The target is a deaminase from Candidatus Micrarchaeota, possibly a single domain of it.

Target sequence: MKPIGPYSRYVKKGGFIFISGQLGVDDEGRAVGNIELQTRKAIENLIAVIKEAGGRVEDTVKVTVYLRDMRDFNAMNIVYSEYFKKDPPARTTVGVAELPKGALIEIDAMVKV

Starting minibinder sequence: DAELEEAAWSLLREAVRVLSSEKINEFARRVQAVYRDDSPGNREALRALFRSFPGDLGRRALALFDRDPEAFIRFMARIFGSEYDQ

Backbone model:
């Protein structure tokens, strides 16, 4: 289910693709499951948007991870490392007060074209 | 050792599905302790943690660690590497 709001799924400009934040939501738009499941889903949603935009995952240069609870950092890293192994992008990880839909994690990315 | 890495990934995928984040954080801390100071005491603390894991996970972790402790620690330390050390 695509989000409705005053923003794009992605924007291509200046040789980069800027991907809007992706939540670990299922096909019904619900943020369910533990940090393992939500991280996996958020990254898979992110990769789907990268590919939709005509980018390649290996050309990702920056990722920002937003965690509802920083105690999930290591569990998030286990899942994240399955997708970003060789030459991983630059990354920022921060704890936040809340995320949309009560999600545990949100991820955005910047991809070079 | 491709066989070791495949088994380690299988272990981690199960660990993150069944363990709490707090238990994962303890796993990370014990791995980092051995990585910084590979002593019998630090190895035993990690083994004791593995024995506390539910189901078959602990036995699998022990077997893999004991097969090649240095390679196990290097692999896990790479995964648990930290922008924001805990």
């Amino acid at each position: 289910m695509k989000p409705i709001g005053p923003y794009s799924r992605y924007v291509k400009k200046g040789g980069f693709i800027f991907i809007s934040g992706q939540l670990g939501v299922d096909d019904e738009g619900r943020a369910v499951g533990n940090i393992e499941l939500q991280t996996r889903k958020a990254i898979e949603n992110l990769i789907a948007v990268i590919k939709e935009a005509g980018g390649r995952v290996e050309d990702t240069v920056k990722v920002t991870v937003y965690l509802r609870d920083m105690r999930d950092f290591n569990a998030m890293n286990i899942v994240y490392s399955e997708y970003f192994k060789k030459d991983p992008p630059a990354r920022t990880t921060v704890g936040v007060a809340e995320l949309p839909k009560g999600a545990l994690i949100e991820i955005d990315a910047m991809v070079k074209v | 050792d491709a066989e070791l890495e495949e088994a380690a990934w299988s272990l981690l995928r199960e660990a993150v599905r069944v363990l709490s984040s707090e238990k994962i954080n303890e796993f990370a801390r014990r791995v980092q302790a051995v990585y910084r100071d590979d002593s019998p005491g630090n190895r035993e603390a990690l083994r004791a943690l593995f024995r506390s894991f539910p189901g078959d996970l602990g036995r699998r972790a022990l077997a893999l660690f004991d097969r090649d402790p240095e390679a196990f620690i290097r692999f896990m330390a790479r995964i648990f590497g930290s922008e924001y050390d805990q």

All structures and outcomes here are computed predictions of the binding interface, not measurements.

## Round 1

Q: What does Ser21Ala + Ile24Leu + Ile79Tyr + Glu83Pro do to the binder? Its Ser21 hydrogen-bonds to target Asp72, both isoleucines lie against target Ile78, and Glu83 forms a salt bridge with target Arg91.

A: Predicted affinity falls, so the starting sequence remains the working design. Leu24 keeps the same neighbours, but Tyr79 leaves target Ile78 while gaining a backbone hydrogen bond to target Asn77. Ser21's bond and the salt bridge disappear. Thinner hydrophobic packing may contribute, though no swap is isolated.

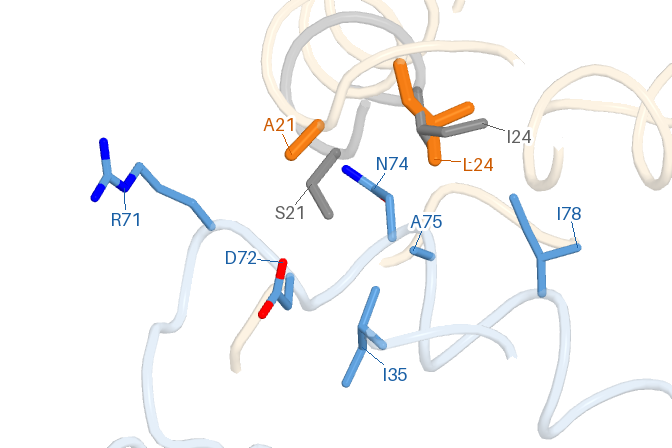
Ile24Leu and Ser21Ala near target Asp72, Asn74, Ala75 and Ile78, with old side chains gray, new ones orange and target residues blue. Here and below, any dashes link polar atoms that lie close in one sampled model; some don't hold up in repeat predictions, and the text doesn't count them.

## Round 2

Q: Binder Arg17 rests against target Glu36, and Asn25 hydrogen-bonds to target Asn74 and the backbone of target Arg71. How does Arg17Tyr + Asn25Arg fare?

A: It is predicted to be harmful and is dropped. Tyr17 only grazes target Asn34, and Arg25 lies against target Arg71 without either hydrogen bond. These losses probably outweigh new bonds from the binder's Phe80 backbone to target Asn74 and Asn77.

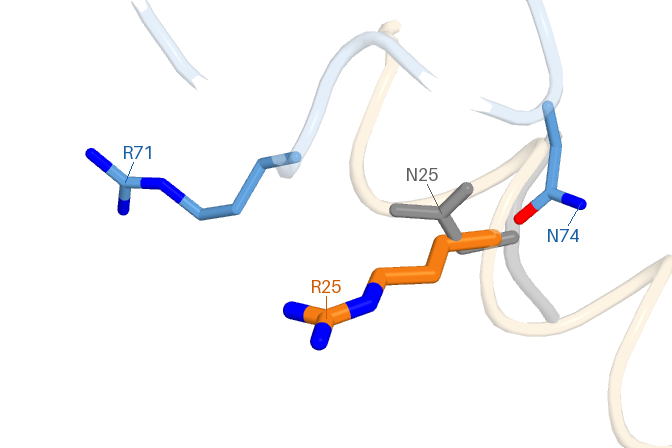
Asn25Arg beside target Arg71 and Asn74.

## Round 3

Q: What about Ala28Ser + Asp66Glu? Binder Ala28 just brushes target Asn74, and Asp66 has no lasting contact with the target.

A: The pair is predicted to be tolerated, with no clear gain, and is not kept. Ser28 still only brushes target Asn74, and Glu66 finds no partner. Modest changes outside the main contacts seem to matter little.

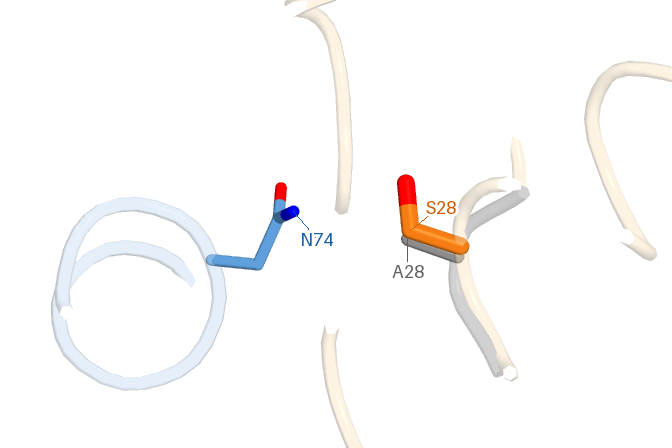
Ala28Ser beside target Asn74.

## Round 4

Q: Binder Val16 nestles among target Glu36, Ala75, Ile78 and Val79. Arg13 meets target Glu82, Glu83 pairs with target Arg91, and Ser82 has no regular partner. What follows from Arg13Asn + Val16Arg + Ser82Met + Glu83Asp?

A: The variant scores far below the working design, and no reliable bound arrangement emerges. One plausible cause is forcing a long, charged arginine into valine's largely hydrophobic seat.

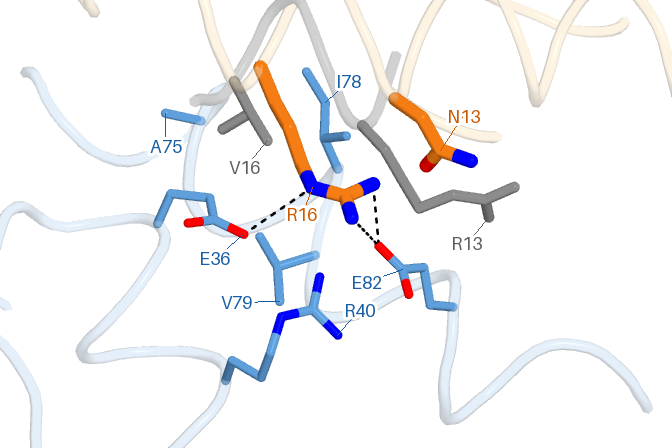
Val16Arg and Arg13Asn with target Glu36, Ala75, Ile78, Val79 and Glu82.

## Round 5

Q: Binder Arg13, Arg17 and Ser21 face target Glu82, Glu36 and Asp72 respectively, while Glu83 reaches target Arg91. Where does Arg13Gln + Arg17Asp + Ser21Glu + Glu83Tyr lead?

A: Predicted affinity falls steeply, and the set is discarded. The binder cannot be placed with confidence. Removing positive charges and adding negative ones opposite an acidic surface likely creates repulsion.

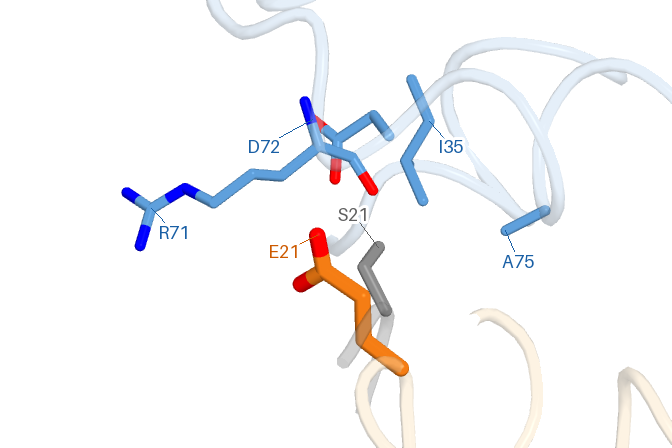
Ser21Glu among target Ile35, Arg71, Asp72 and Ala75.

## Round 6

Q: How does Arg17Met + Asn25Asp compare, given that binder Arg17 touches target Glu36 and Asn25 bonds to target Arg71 and Asn74?

A: It is predicted to bind more weakly, so the working design stands. Met17 still touches target Glu36 and Asp25 still bonds to target Asn74, but the bond to the target's Arg71 backbone is gone. Asparagine's side chain can donate a hydrogen bond and aspartate's normally cannot, which may explain the loss.

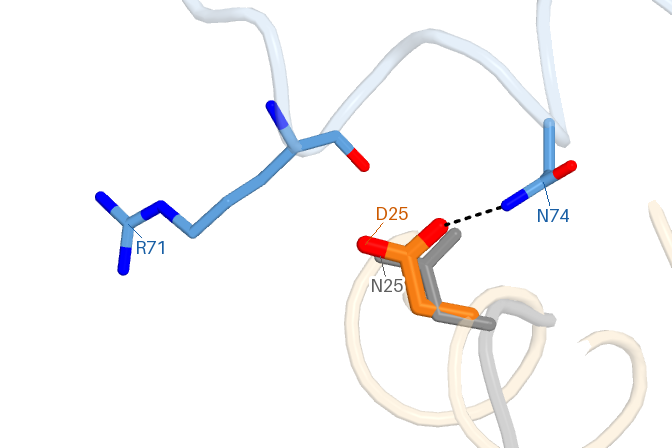
Asn25Asp next to target Arg71 and Asn74.

## Round 7

Q: What happens with Arg13Phe + Ala28Lys + Ile79Lys + Glu83Arg? Binder Arg13 contacts target Glu82, Ala28 skims target Asn74, Ile79 covers target Ile78 and Ser81, and Glu83 pairs with target Arg91.

A: This set is predicted to be severely damaging and is rejected. With no trustworthy complex, the reasons are conjecture: Lys79 would bring charge onto a hydrophobic patch, and Arg83 would face a like charge.

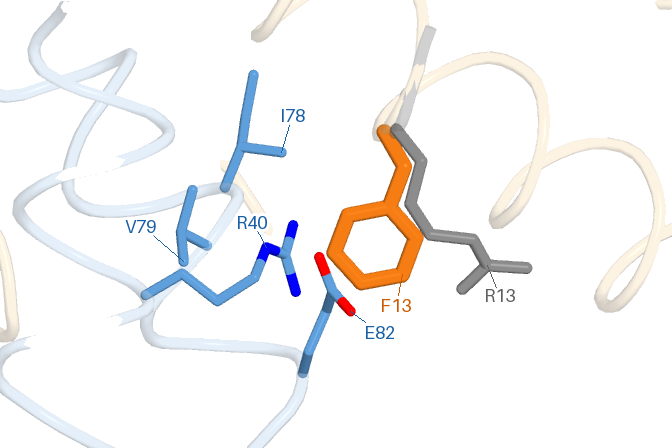
Arg13Phe, laid onto the earlier design's pose, with target Arg40, Ile78, Val79 and Glu82.

## Round 8

Q: Binder Ala8 makes no stable target contact, while Trp9 lies across target Ser81, Glu82 and Lys85. What does Ala8Leu + Trp9Arg bring?

A: Predicted affinity rises, and both swaps enter the working design. Arg9 hydrogen-bonds to the backbone of target Ser81 and rests against target Lys85 despite their like charges. Binder Tyr84 also picks up target Met70. The new bond may supply the gain, but Leu8, although it has no target partner, could help by supporting the binder's fold.

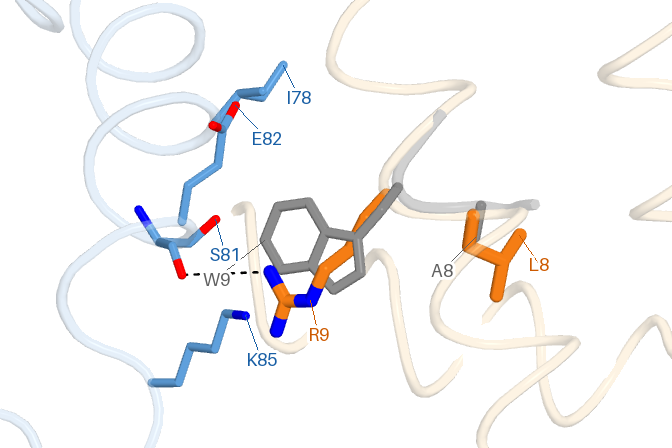
Trp9Arg and Ala8Leu with target Ile78, Ser81, Glu82 and Lys85.

## Round 9

Q: Binder Val16, Ile24, Ile79 and Phe80 converge from three helices on target Ile78. What is the effect of Val16Lys + Ile24Val + Ile79Tyr + Phe80Tyr?

A: The variant is predicted to bind far more weakly and is set aside, its position on the target uncertain. A charge and two hydroxyl groups probably suit this hydrophobic cluster poorly, and the shorter Val24 may leave a gap.

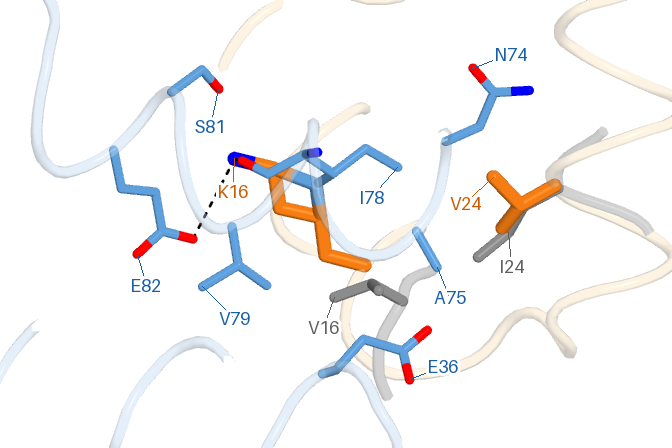
Val16Lys and Ile24Val with target Glu36, Asn74, Ala75, Ile78 and Val79.

## Round 10

Q: How does Arg9Gln + Arg17His + Ile79Asn + Glu83Phe turn out? Binder Arg9 bonds to target Ser81, Arg17 touches target Glu36, Ile79 covers target Ile78 and Ser81, and Glu83 now merely grazes target Phe73.

A: It scores far below the working design. His17 hydrogen-bonds to target Glu36 and the Asn79 backbone to target Asn77, while Phe83 has no steady partner. Arg9's bond and Ile79's packing are both lost, and the new polar contacts apparently cannot make up for them.

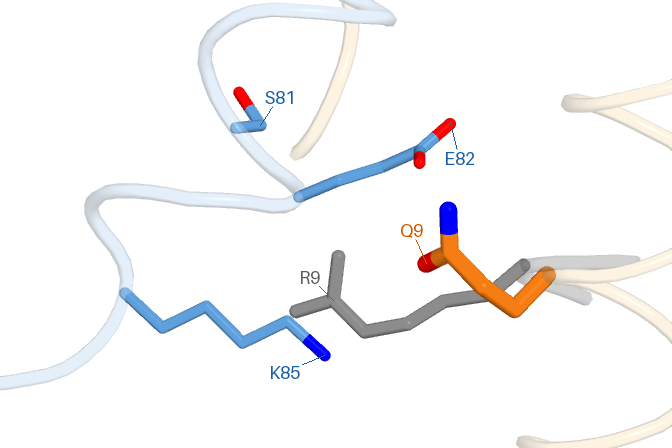
Arg9Gln near target Ser81, Glu82 and Lys85.

## Round 11

Q: Binder Leu12 sits on target Ile78 and Arg17 on target Glu36, while Arg9 and Ser21 bond to target Ser81 and Asp72. What comes of Arg9Gln + Leu12Trp + Arg17Tyr + Ser21Gly?

A: The combination is predicted to be very harmful and is not adopted. There is no dependable complex to inspect, but tryptophan may crowd the hydrophobic cluster, and flexible glycine may loosen the binder's second helix.

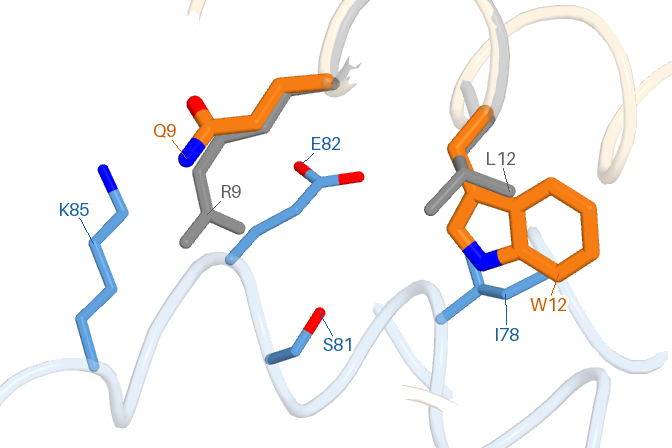
Arg9Gln and Leu12Trp, laid onto the earlier design's pose, with target Ile78, Ser81, Glu82 and Lys85.

## Round 12

Q: And Leu12Ala + Ser21Gln, which shortens a binder side chain lying on target Ile78 and lengthens the one bonded to target Asp72?

A: Predicted affinity falls sharply, so neither swap stays. The binder shifts on the target: Ala12 still reaches target Ile78, Gln21 only skims target Arg71 and Asn74, Arg9 rearranges its hydrogen bonding, and Arg13 leaves target Glu82. Less bulk in one place and more in another may tilt the binder out of its fit.

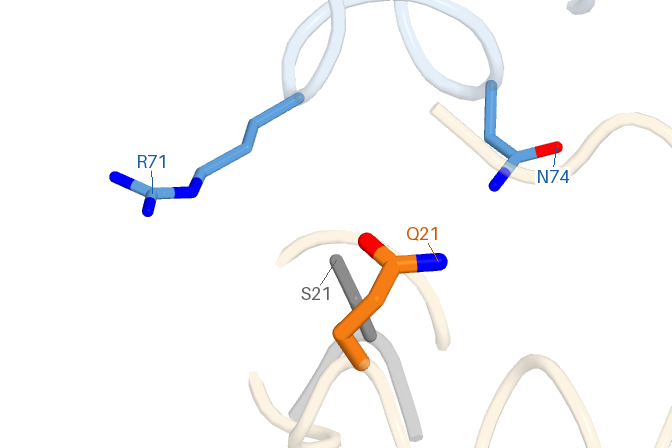
Ser21Gln with target Arg71 and Asn74, the old binder laid onto the new pose.

## Round 13

Q: Binder Arg9 hydrogen-bonds to target Ser81, Ser21 to target Asp72, and Asn25 to target Arg71 and Asn74, while Glu83 brushes target Phe73. What does Arg9Glu + Ser21Tyr + Asn25His + Glu83Gln do?

A: It is predicted to be highly damaging and is abandoned, with no convincing placement on the target. Several hydrogen bonds are probably disturbed together, and Glu9 may be repelled by target Glu82.

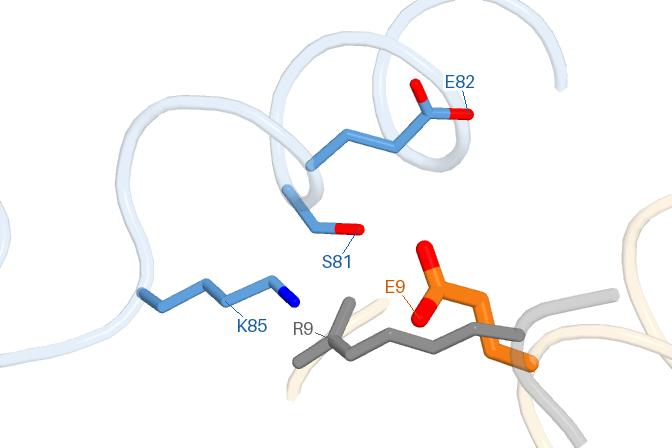
Arg9Glu with target Ser81, Glu82 and Lys85.

## Round 14

Q: What should we expect from Ser21Thr + Arg78Asn? Binder Ser21 bonds to target Asp72, and binder Arg78 has no consistent target contact.

A: The pair is predicted to be harmless, scoring about level with the working design, and is not carried forward. Thr21 gives up the bond and leans on target Arg71, while Asn78 remains unengaged. Binder Ile79 gains a backbone bond to target Asn77, and Arg17 slips off target Glu36. Serine's hydrogen bond thus appears replaceable.

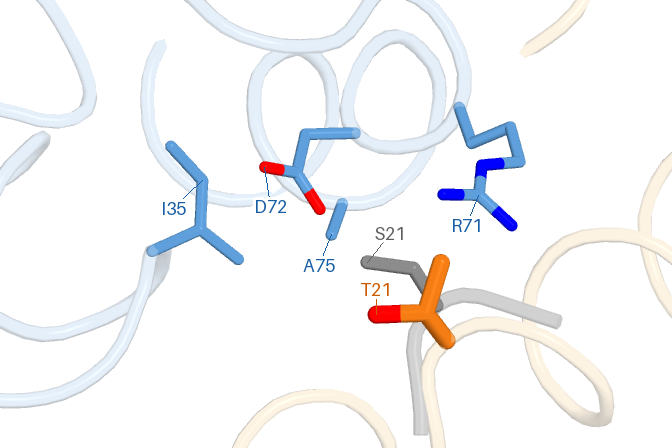
Ser21Thr among target Ile35, Arg71, Asp72 and Ala75.

## Round 15

Q: Binder Phe80 presses on target Asn74 and Ile78, and Tyr84 on target Met70 and Phe73. Ser21 and Asn25 supply hydrogen bonds to target Arg71, Asp72 and Asn74. How does Ser21His + Asn25Thr + Phe80Thr + Tyr84Val perform?

A: It is predicted to bind much more weakly and goes no further. Its contacts are too uncertain to read, but removing two aromatic rings while altering the bonding pair likely strips away too much of the interface.

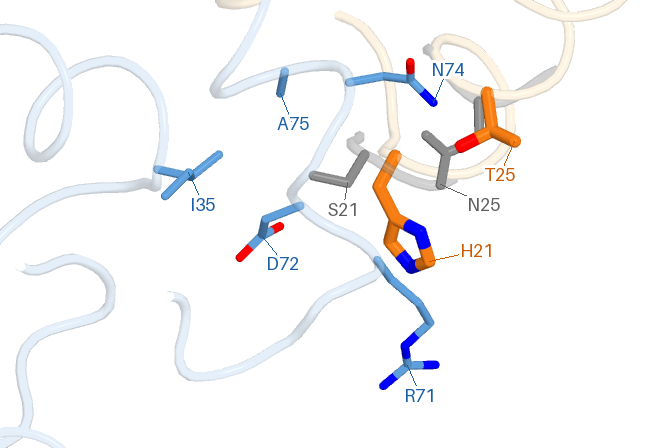
Ser21His and Asn25Thr with target Arg71, Asp72, Asn74 and Ala75.

## Round 16

Q: In Ser21Thr + Glu22Asp + Asp66Glu + Ser82Ile, only binder Ser21 starts with a steady partner, target Asp72. What is the result?

A: The set is predicted to be advantageous, and all four swaps join the working design. Thr21 lightly touches target Ile35, Arg71 and Asp72, and the other three make no lasting contact. Binder Ile79 gains a backbone bond to target Asn77, while Arg17 and Tyr84 lose their packing against target Glu36 and Met70. These contacts do not explain the gain, since the same bond appears in round 14 without one.

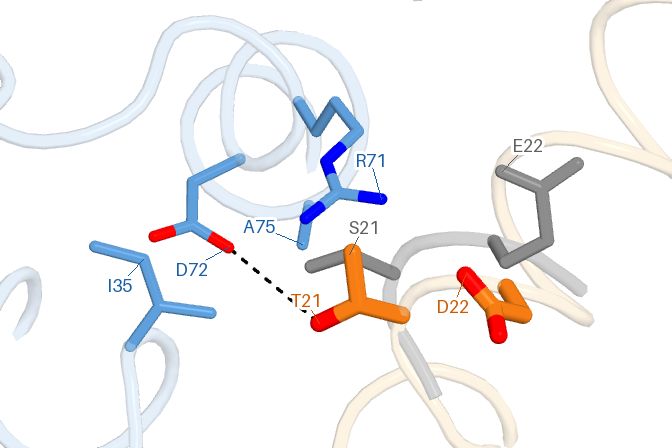
Ser21Thr and Glu22Asp with target Ile35, Arg71, Asp72 and Ala75.

## Round 17

Q: Binder Leu12 and Val16 both meet target Ile78, Arg13 lies against target Glu82, and Arg17 now just grazes target Glu36. What about Leu12Val + Arg13Glu + Val16Lys + Arg17Asp?

A: It scores far below the working design and yields no credible bound structure. Likely causes are a lysine in the hydrophobic seat and new acidic side chains facing the target's glutamates.

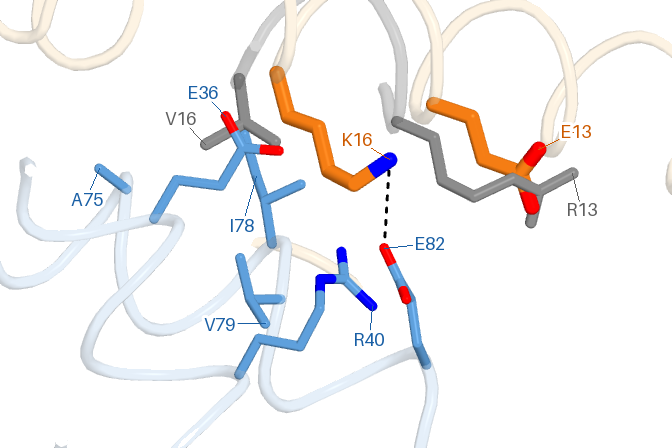
Val16Lys and Arg13Glu with target Glu36, Ala75, Ile78, Val79 and Glu82.

## What this target wants

The best design overall comes from round 16. It carries Ala8Leu + Trp9Arg + Ser21Thr + Glu22Asp + Asp66Glu + Ser82Ile, has a confidently modelled interface, and is predicted to bind far more tightly than the start.

Final sequence: DAELEEALRSLLREAVRVLSTDKINEFARRVQAVYRDDSPGNREALRALFRSFPGDLGRRALALFERDPEAFIRFMARIFGIEYDQ

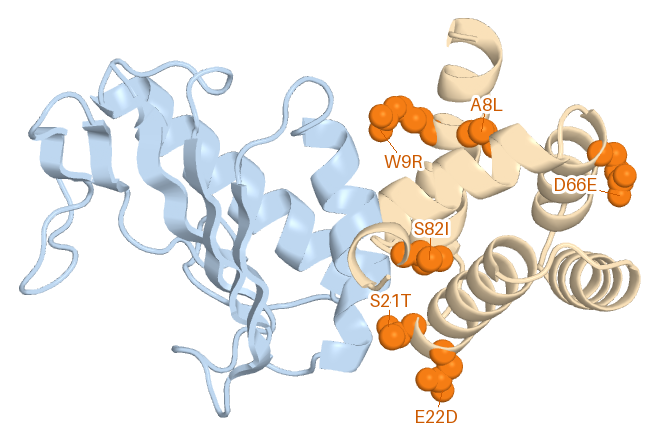
The whole final complex, with the target pale blue, the binder pale orange and side chains that differ from the start as orange spheres.

The predictions favor a hydrophobic cluster around target Ile78, built from binder Leu12, Val16, Ile24, Ile79 and Phe80. Every variant that puts a charge into it scores far lower, although each carries other swaps too.

Around that cluster, they favor polar side chains that reach the target's backbone: Asn25 for target Arg71, with a further bond to target Asn74, and Arg9, introduced alongside Leu8, for target Ser81. Binder Arg13 suits target Glu82, and position 21 does best with a small serine or threonine. Binder Asp22, Glu66 and Ile82 accompany a predicted gain, but their separate roles are unknown.

The changes to avoid, as inferred from swaps made in combination, are charge or large size changes in the cluster, acidic residues opposite target Glu36, Asp72 and Glu82, bulky side chains at binder position 21, and replacement of binder Asn25.